# Side-chain changes in a minibinder against methionine–tRNA ligase

## The starting design and its site

The starting design was a helical minibinder of 88 residues, modelled against methionine–tRNA ligase with its third and fourth helices facing the target. All structures and changes in binding described here came from prediction, not measurement.

Target sequence, possibly a single domain of the enzyme: MITIEDFVKVELKTGKVLEAQRVEKSNKLIVMKVDTGEERQIVAGIGKAYTPEELVGRTIVVVTNLEPAKLMGVESNGMLLAASDEEGNLAVITPEKEIKAGARVK

Starting binder sequence: SNPEAERIAKEALKNVRTAEQLRGVAQELADKFIALIKRQGKNVVEDVFKELGDAAYDLRIRYPSIKEEDVEEFFEEVERIVNKAVNQ

This is the structural model for those sequences.
């Protein structure tokens, strides 16, 4: 069990996917340019459930205060939120209503 | 995608937990990929490497002791061995 003080350490923002493409050496990895109030590159293992084309223009939820990481040689500056089940179905988390990029999620 | 390459990669890596163990399976995995490519043709090489990349990504996510540079070295070693054999 965590406290509210633990939760607020995680910075979450809405992000609009501006560009998306597959990572050359992977079926799973999609690299995206995302506007979270500032542009950032996000790499996510969602490519078996989504095509790059269907991601562009979508609003997603991003953890924006993670340390930078490299995934298959490609830098990622954040992490999108997605749900998965035991059957392997995967769904990217998105606001139910239209909202600007860079809005704080709490 | 290549289902047989996926299976080969998952089987070869299923007991890997550390960077040392990862390095230790590179030659065996490469040999199995070479045999697969010889059976299916050179046109599957790109898909084989995509399945390898996915499997290496899964290991990194699962085991914190395996760092990005360990995965990169492993991938490059397997790719080097396979490309040498296939392009001769």
């Amino acid at each position: 069990m965590i406290t509210i003080e633990d939760f607020v350490k995680v910075e979450l923002k809405t992000g609009k996917v501006l560009e998306a493409q597959r990572v050359e050496k992977s079926n799973k990895l999609i690299v995206m340019k995302v506007d979270t109030g500032e542009e950032r590159q996000i790499v996510a293992g969602i490519g078996k459930a989504y095509t790059p084309e269907e991601l562009v223009g979508r609003t997603i939820v991003v953890v924006t205060n993670l340390e930078p990481a490299k995934l298959m040689g490609v830098e990622s500056n954040g992490m999108l939120l997605a749900a998965s089940d035991e059957e392997g179905n995967l769904a990217v988390i998105t606001p139910e209503k239209e909202i600007k990029a860079g809005a704080r999620v709490k | 995608s290549n289902p047989e390459a996926e299976r080969i990669a998952k089987e070869a890596l299923k007991n890997v937990r550390t960077a040392e163990q990862l390095r230790g399976v590179a030659q065996e995995l490469a040999d199995k990929f070479i045999a697969l490519i010889k059976r299916q043709g050179k046109n599957v090489v790109e898909d084989v490497f995509k399945e390898l990349g996915d499997a290496a990504y899964d290991l990194r996510i699962r085991y914190p002791s395996i760092k990005e540079e360990d995965v990169e070295e492993f991938f490059e070693e397997v790719e080097r061995i396979v490309n040498k054999a296939v392009n001769q």

Helix 3 ran along a largely polar, lysine-rich target loop spanning E24 to L29. Binder K50 lay against this loop, E51 and D54 hydrogen-bonded to it, and D58 formed a salt bridge with it. Binder Y57 reached from the loop to a second target segment, made of strand residues K70 and L71 and loop residues M72 and G73. Binder R60 and E68 bonded to the backbone of that segment, while F75 on helix 4 rested against target K25 and M72. On helix 1, binder E6 paired with target K48.

Each variant was made from the best design so far, called the template, and was compared with it.

## Along helix 3

The change E51L put leucine in place of a binder glutamate that hydrogen-bonded to target N27. It was expected to hurt binding, and the variant could not be placed on the target with confidence. A leucine side chain cannot form hydrogen bonds, so losing the polar contact was a likely cause.

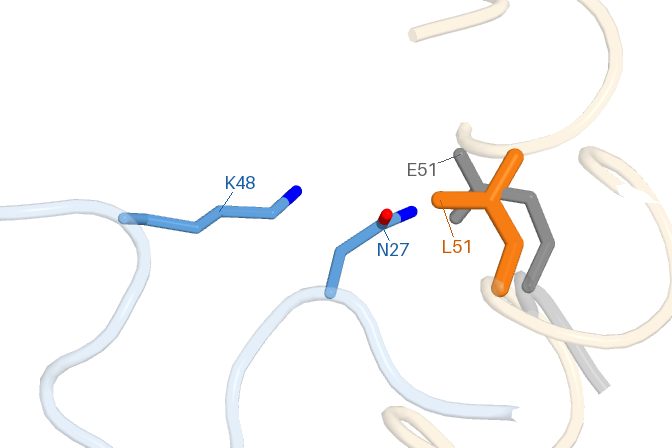
E51L is shown with the old side chain in gray, the new one in orange, and target N27 and K48 in blue. In every panel, a dashed line is a polar contact in that particular model; the discussion ignores those that don't recur across predictions.

Binder Y57, which lay against target L29 and L71, was changed to lysine in Y57K. This was expected to hurt binding severely, and no reliable pose emerged. The aromatic ring probably gave the leucines a broad nonpolar surface that a thin, charged side chain could not supply.

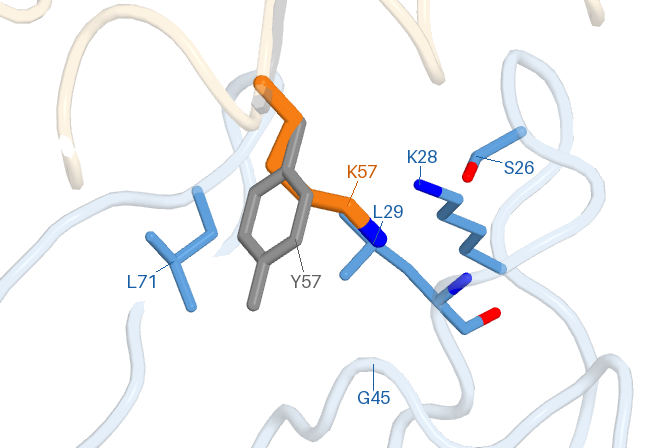
Y57K is overlaid on the template's pose, with target S26, K28, L29, G45 and L71.

In R60V, valine replaced the binder arginine that donated a hydrogen bond to the backbone of target K70. The substitution was expected to hurt, and it left the binding geometry uncertain. Valine is short and nonpolar, so it presumably could neither reach that backbone nor bond to it.

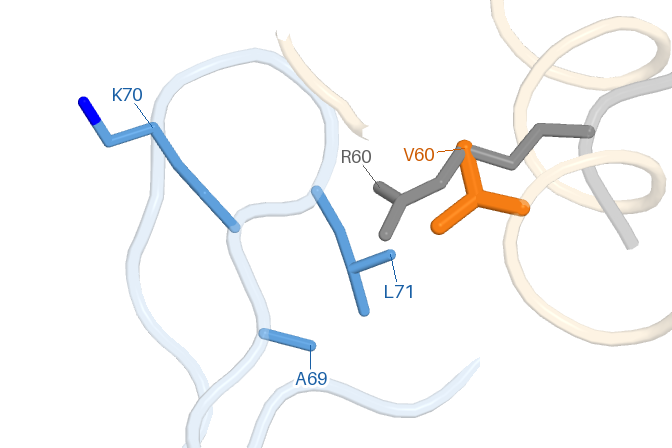
R60V is shown beside target A69, K70 and L71.

F49A removed the ring of a binder phenylalanine that only grazed target K25. Binding was expected to suffer, and the model gave no dependable placement. So slight a contact did not explain the result, although the ring may have supported the binder's own fold.

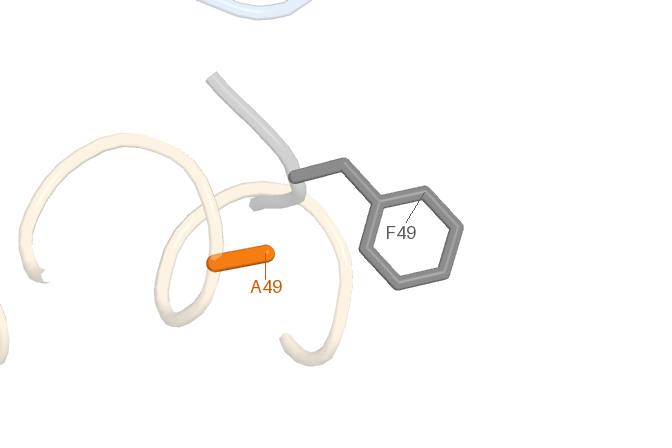
F49A is shown in close-up, with no target residue near enough to be drawn.

## Around target K70 to G73

On helix 4, binder V71 made marginal contact with target M72, and V71W greatly enlarged it. The change was expected to hurt. The variant had no trustworthy pose, but one plausible reading was that tryptophan was too bulky for the space available.

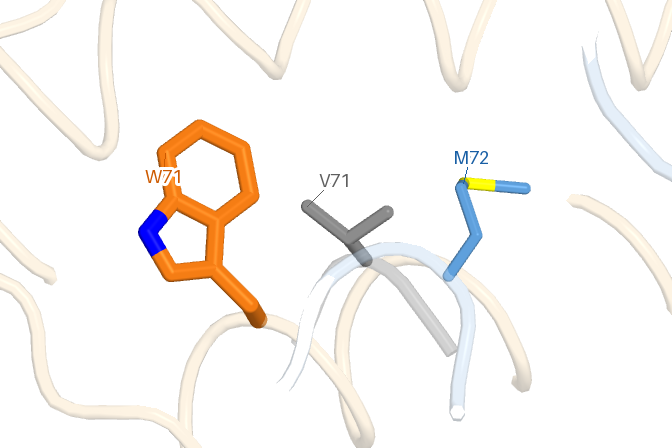
V71W is shown next to target M72.

R60Q exchanged the binder arginine that bonded to the backbone of target K70 for glutamine. This change was expected to help, and the variant became the template. Q60 kept the hydrogen bond, while binder E68 moved its bonding from the backbone of target M72 and G73 to that of K70. Unlike valine, glutamine retained a hydrogen-bond donor, and it may have improved on arginine by removing a positive charge near a target lysine.

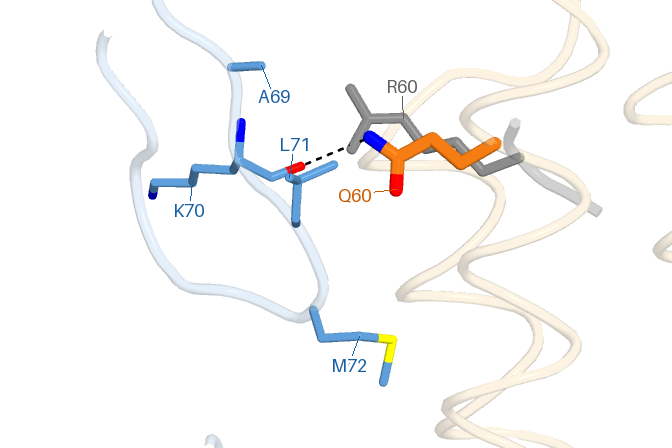
R60Q is shown with target A69, K70, L71 and M72.

In the new template, binder E68 leaned on target K70 and bonded to its backbone. Reversing its charge with E68R was expected to hurt binding greatly. The complex could not be modelled with confidence, and repulsion between the arginine and target K70 was a reasonable explanation.

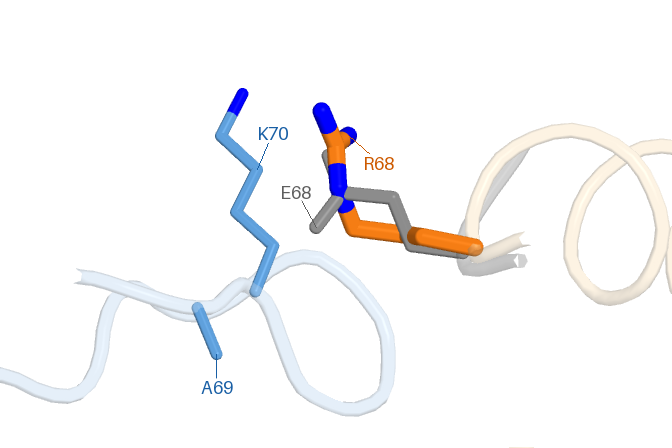
E68R is superimposed on the template's pose, near target A69 and K70.

## Around target K25 to K28

E51K placed lysine at the binder position that hydrogen-bonded to target N27. It was expected to do substantial harm, and no convincing pose was found. With leucine also unfavorable here, the position appeared to prefer an acid, perhaps because the nearby target K48 would attract a negative charge and repel a positive one.

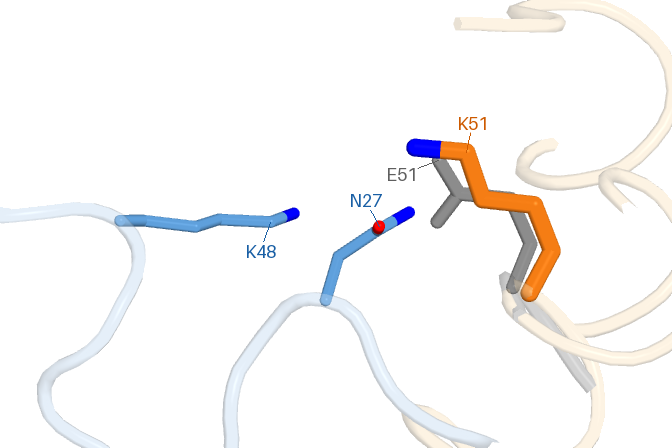
E51K is shown with target N27 and K48.

Binder D54 sat against target S26, N27 and K28, hydrogen-bonding to S26 and to the backbone of N27 and K28. Its replacement by threonine, D54T, was expected to hurt badly, and the variant's placement was unresolved. An aspartate carboxylate can accept hydrogen bonds from neighboring backbone NH groups at once, an arrangement that the threonine hydroxyl probably could not reproduce.

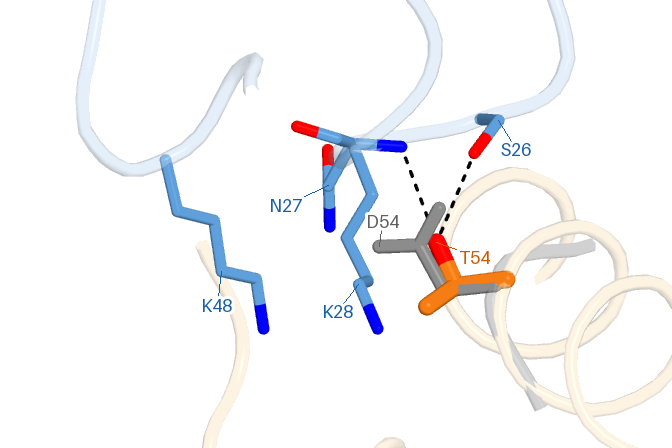
D54T is shown among target S26, N27, K28 and K48.

K50E made an acid of the binder lysine that stretched along target K25, S26 and N27. The change was expected to hurt considerably, and it yielded no reliable complex. Attraction to the loop's lysines would have suggested the opposite result. Glutamate may have lacked the length to cover the loop, or it may have been repelled by target E24.

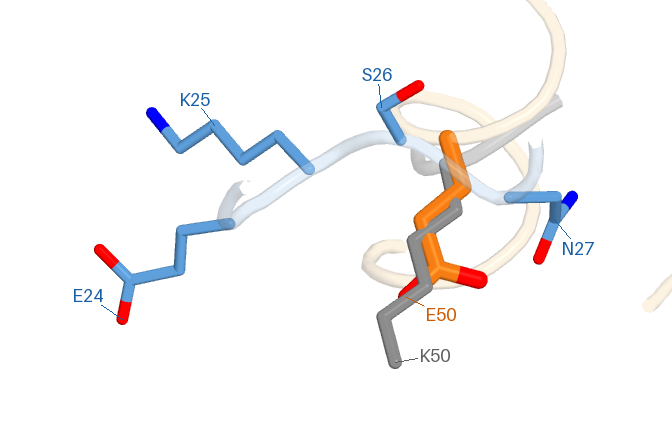
K50E is shown alongside target E24, K25, S26 and N27.

Binder D58 formed a salt bridge with target K28, and D58Y replaced it with tyrosine. This was expected to hurt binding. The tyrosine made no consistent contact with the target, which suggested that the ion pair had been lost with nothing to compensate.

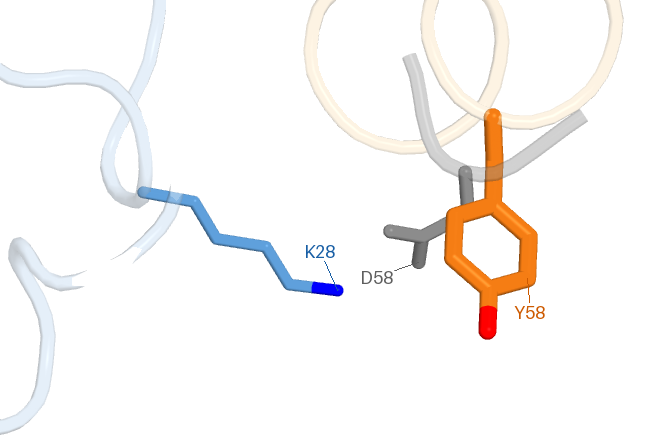
D58Y is shown with target K28.

D58K substituted lysine for the same salt-bridging aspartate. Here the expected harm was large, and the binder could not be positioned confidently. The results at this position fitted an electrostatic explanation: tyrosine removed the attraction to target K28, whereas lysine likely turned it into repulsion.

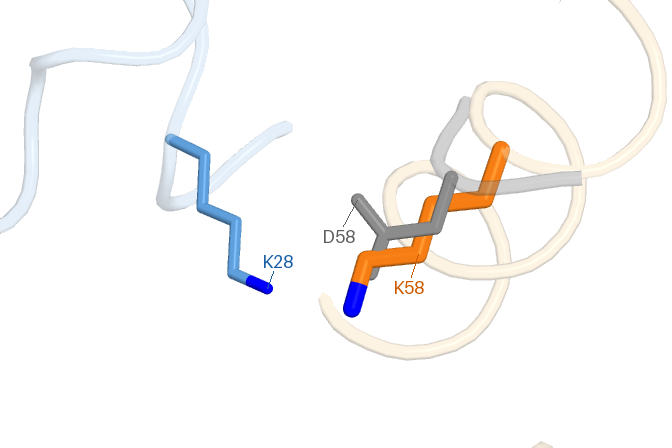
D58K is shown near target K28.

## Helix 4 and the target's M72 loop

E68D shortened, by one methylene group, the binder glutamate that touched target K70 and bonded to its backbone. The change was expected to help and was carried forward with R60Q. D68 still lay against target K70, though without that hydrogen bond, and binder Q60 gained contact with target L71. The shorter acid may have let the surfaces fit more closely while preserving the negative charge that E68R had reversed.

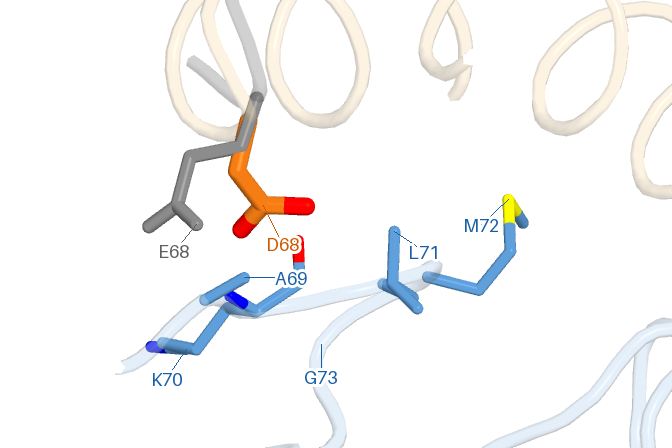
E68D is shown with the target segment from A69 to G73.

Binder E72 only brushed target K70 and G73 before E72M turned it into methionine. This was expected to help greatly, and the change joined the template. The binder's new M72 nestled against the target's own M72 and G73. In addition, binder Y57 gained contact with target K28, and binder Q60 added a hydrogen bond to the backbone of target M72. A flexible nonpolar side chain probably covered the target methionine better than a charged one, and it may have steadied the neighboring contacts.

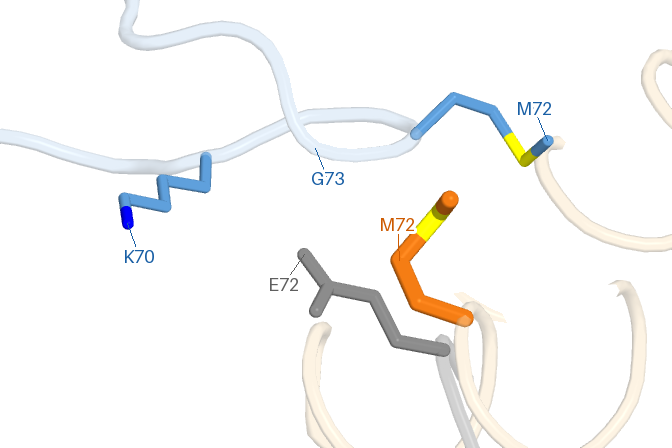
The binder change E72M is shown with target K70, M72 and G73.

## The middle of helix 3

A56Q lengthened a binder alanine that was only just in contact with target M72. It was expected to hurt binding. The glutamine touched that methionine just as lightly, so the contacts offered no clear explanation.

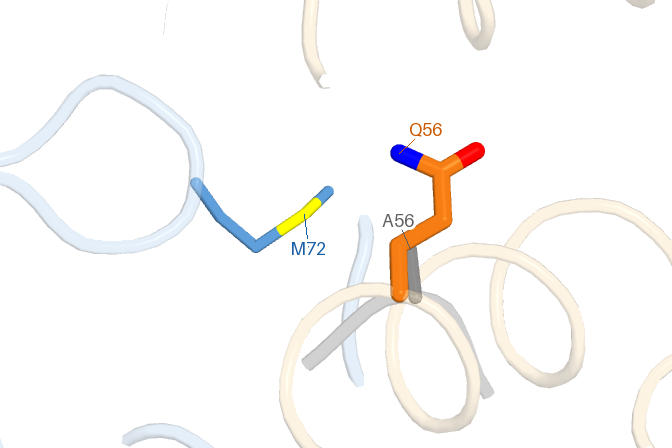
A56Q is shown beside target M72.

Binder G53 made only glancing contact with target K25 and M72, and G53W gave it a large aromatic side chain. The change was expected to hurt. W53 lay against target V23, K25, S26 and M72, while binder A56 and I61 settled against target M72 and L71, respectively. However, binder K50 lost contact with target S26, binder D54 lost its hydrogen bond to the side chain of target N27, and binder M72 parted from target G73. The ring seemed to have gained its contacts at the expense of more useful ones.

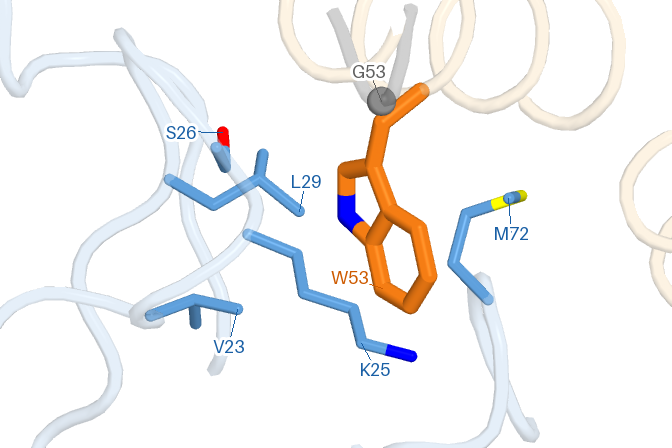
G53W is shown among target V23, K25, S26, L29 and M72.

## The interface as a whole

The best design combined R60Q, E68D and E72M, and it was predicted to bind far better than the starting design. In its confidently modelled interface, binder D68 hydrogen-bonded to the backbone of target M72 and G73, binder Y57 also reached target G45, and binder E79 formed a salt bridge with target K25. The initial pairing of binder E6 with target K48 no longer appeared.

Final binder sequence: SNPEAERIAKEALKNVRTAEQLRGVAQELADKFIALIKRQGKNVVEDVFKELGDAAYDLQIRYPSIKDEDVMEFFEEVERIVNKAVNQ

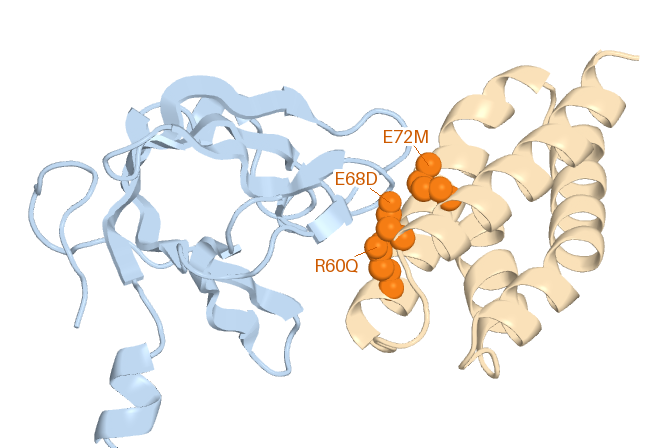
The final complex is shown with the target in pale blue, the binder in pale orange, and the side chains that differ from the start as orange spheres.

Along the target's lysine-rich loop, the predictions favored acids at binder positions 51, 54 and 58, with D54 bonded to the loop backbone and D58 paired with target K28. They preferred lysine to glutamate at binder position 50, so negative charge did not suit every site. At position 57 they favored the aromatic tyrosine, set against target L29 and L71.

Against target K70 to G73, the predictions favored a neutral hydrogen-bonding side chain at binder position 60, a short acid at 68 and, most strongly of the retained changes, a flexible nonpolar methionine at 72. Binder F75 and E79 also lined the interface but were not varied.

The predictions weighed heavily against positive charge at binder positions 51, 57, 58 and 68, and against threonine at 54. They also disfavored nonpolar replacements at 51 and 60, tyrosine at 58, removal of the F49 ring, and the larger side chains tried at 53, 56 and 71.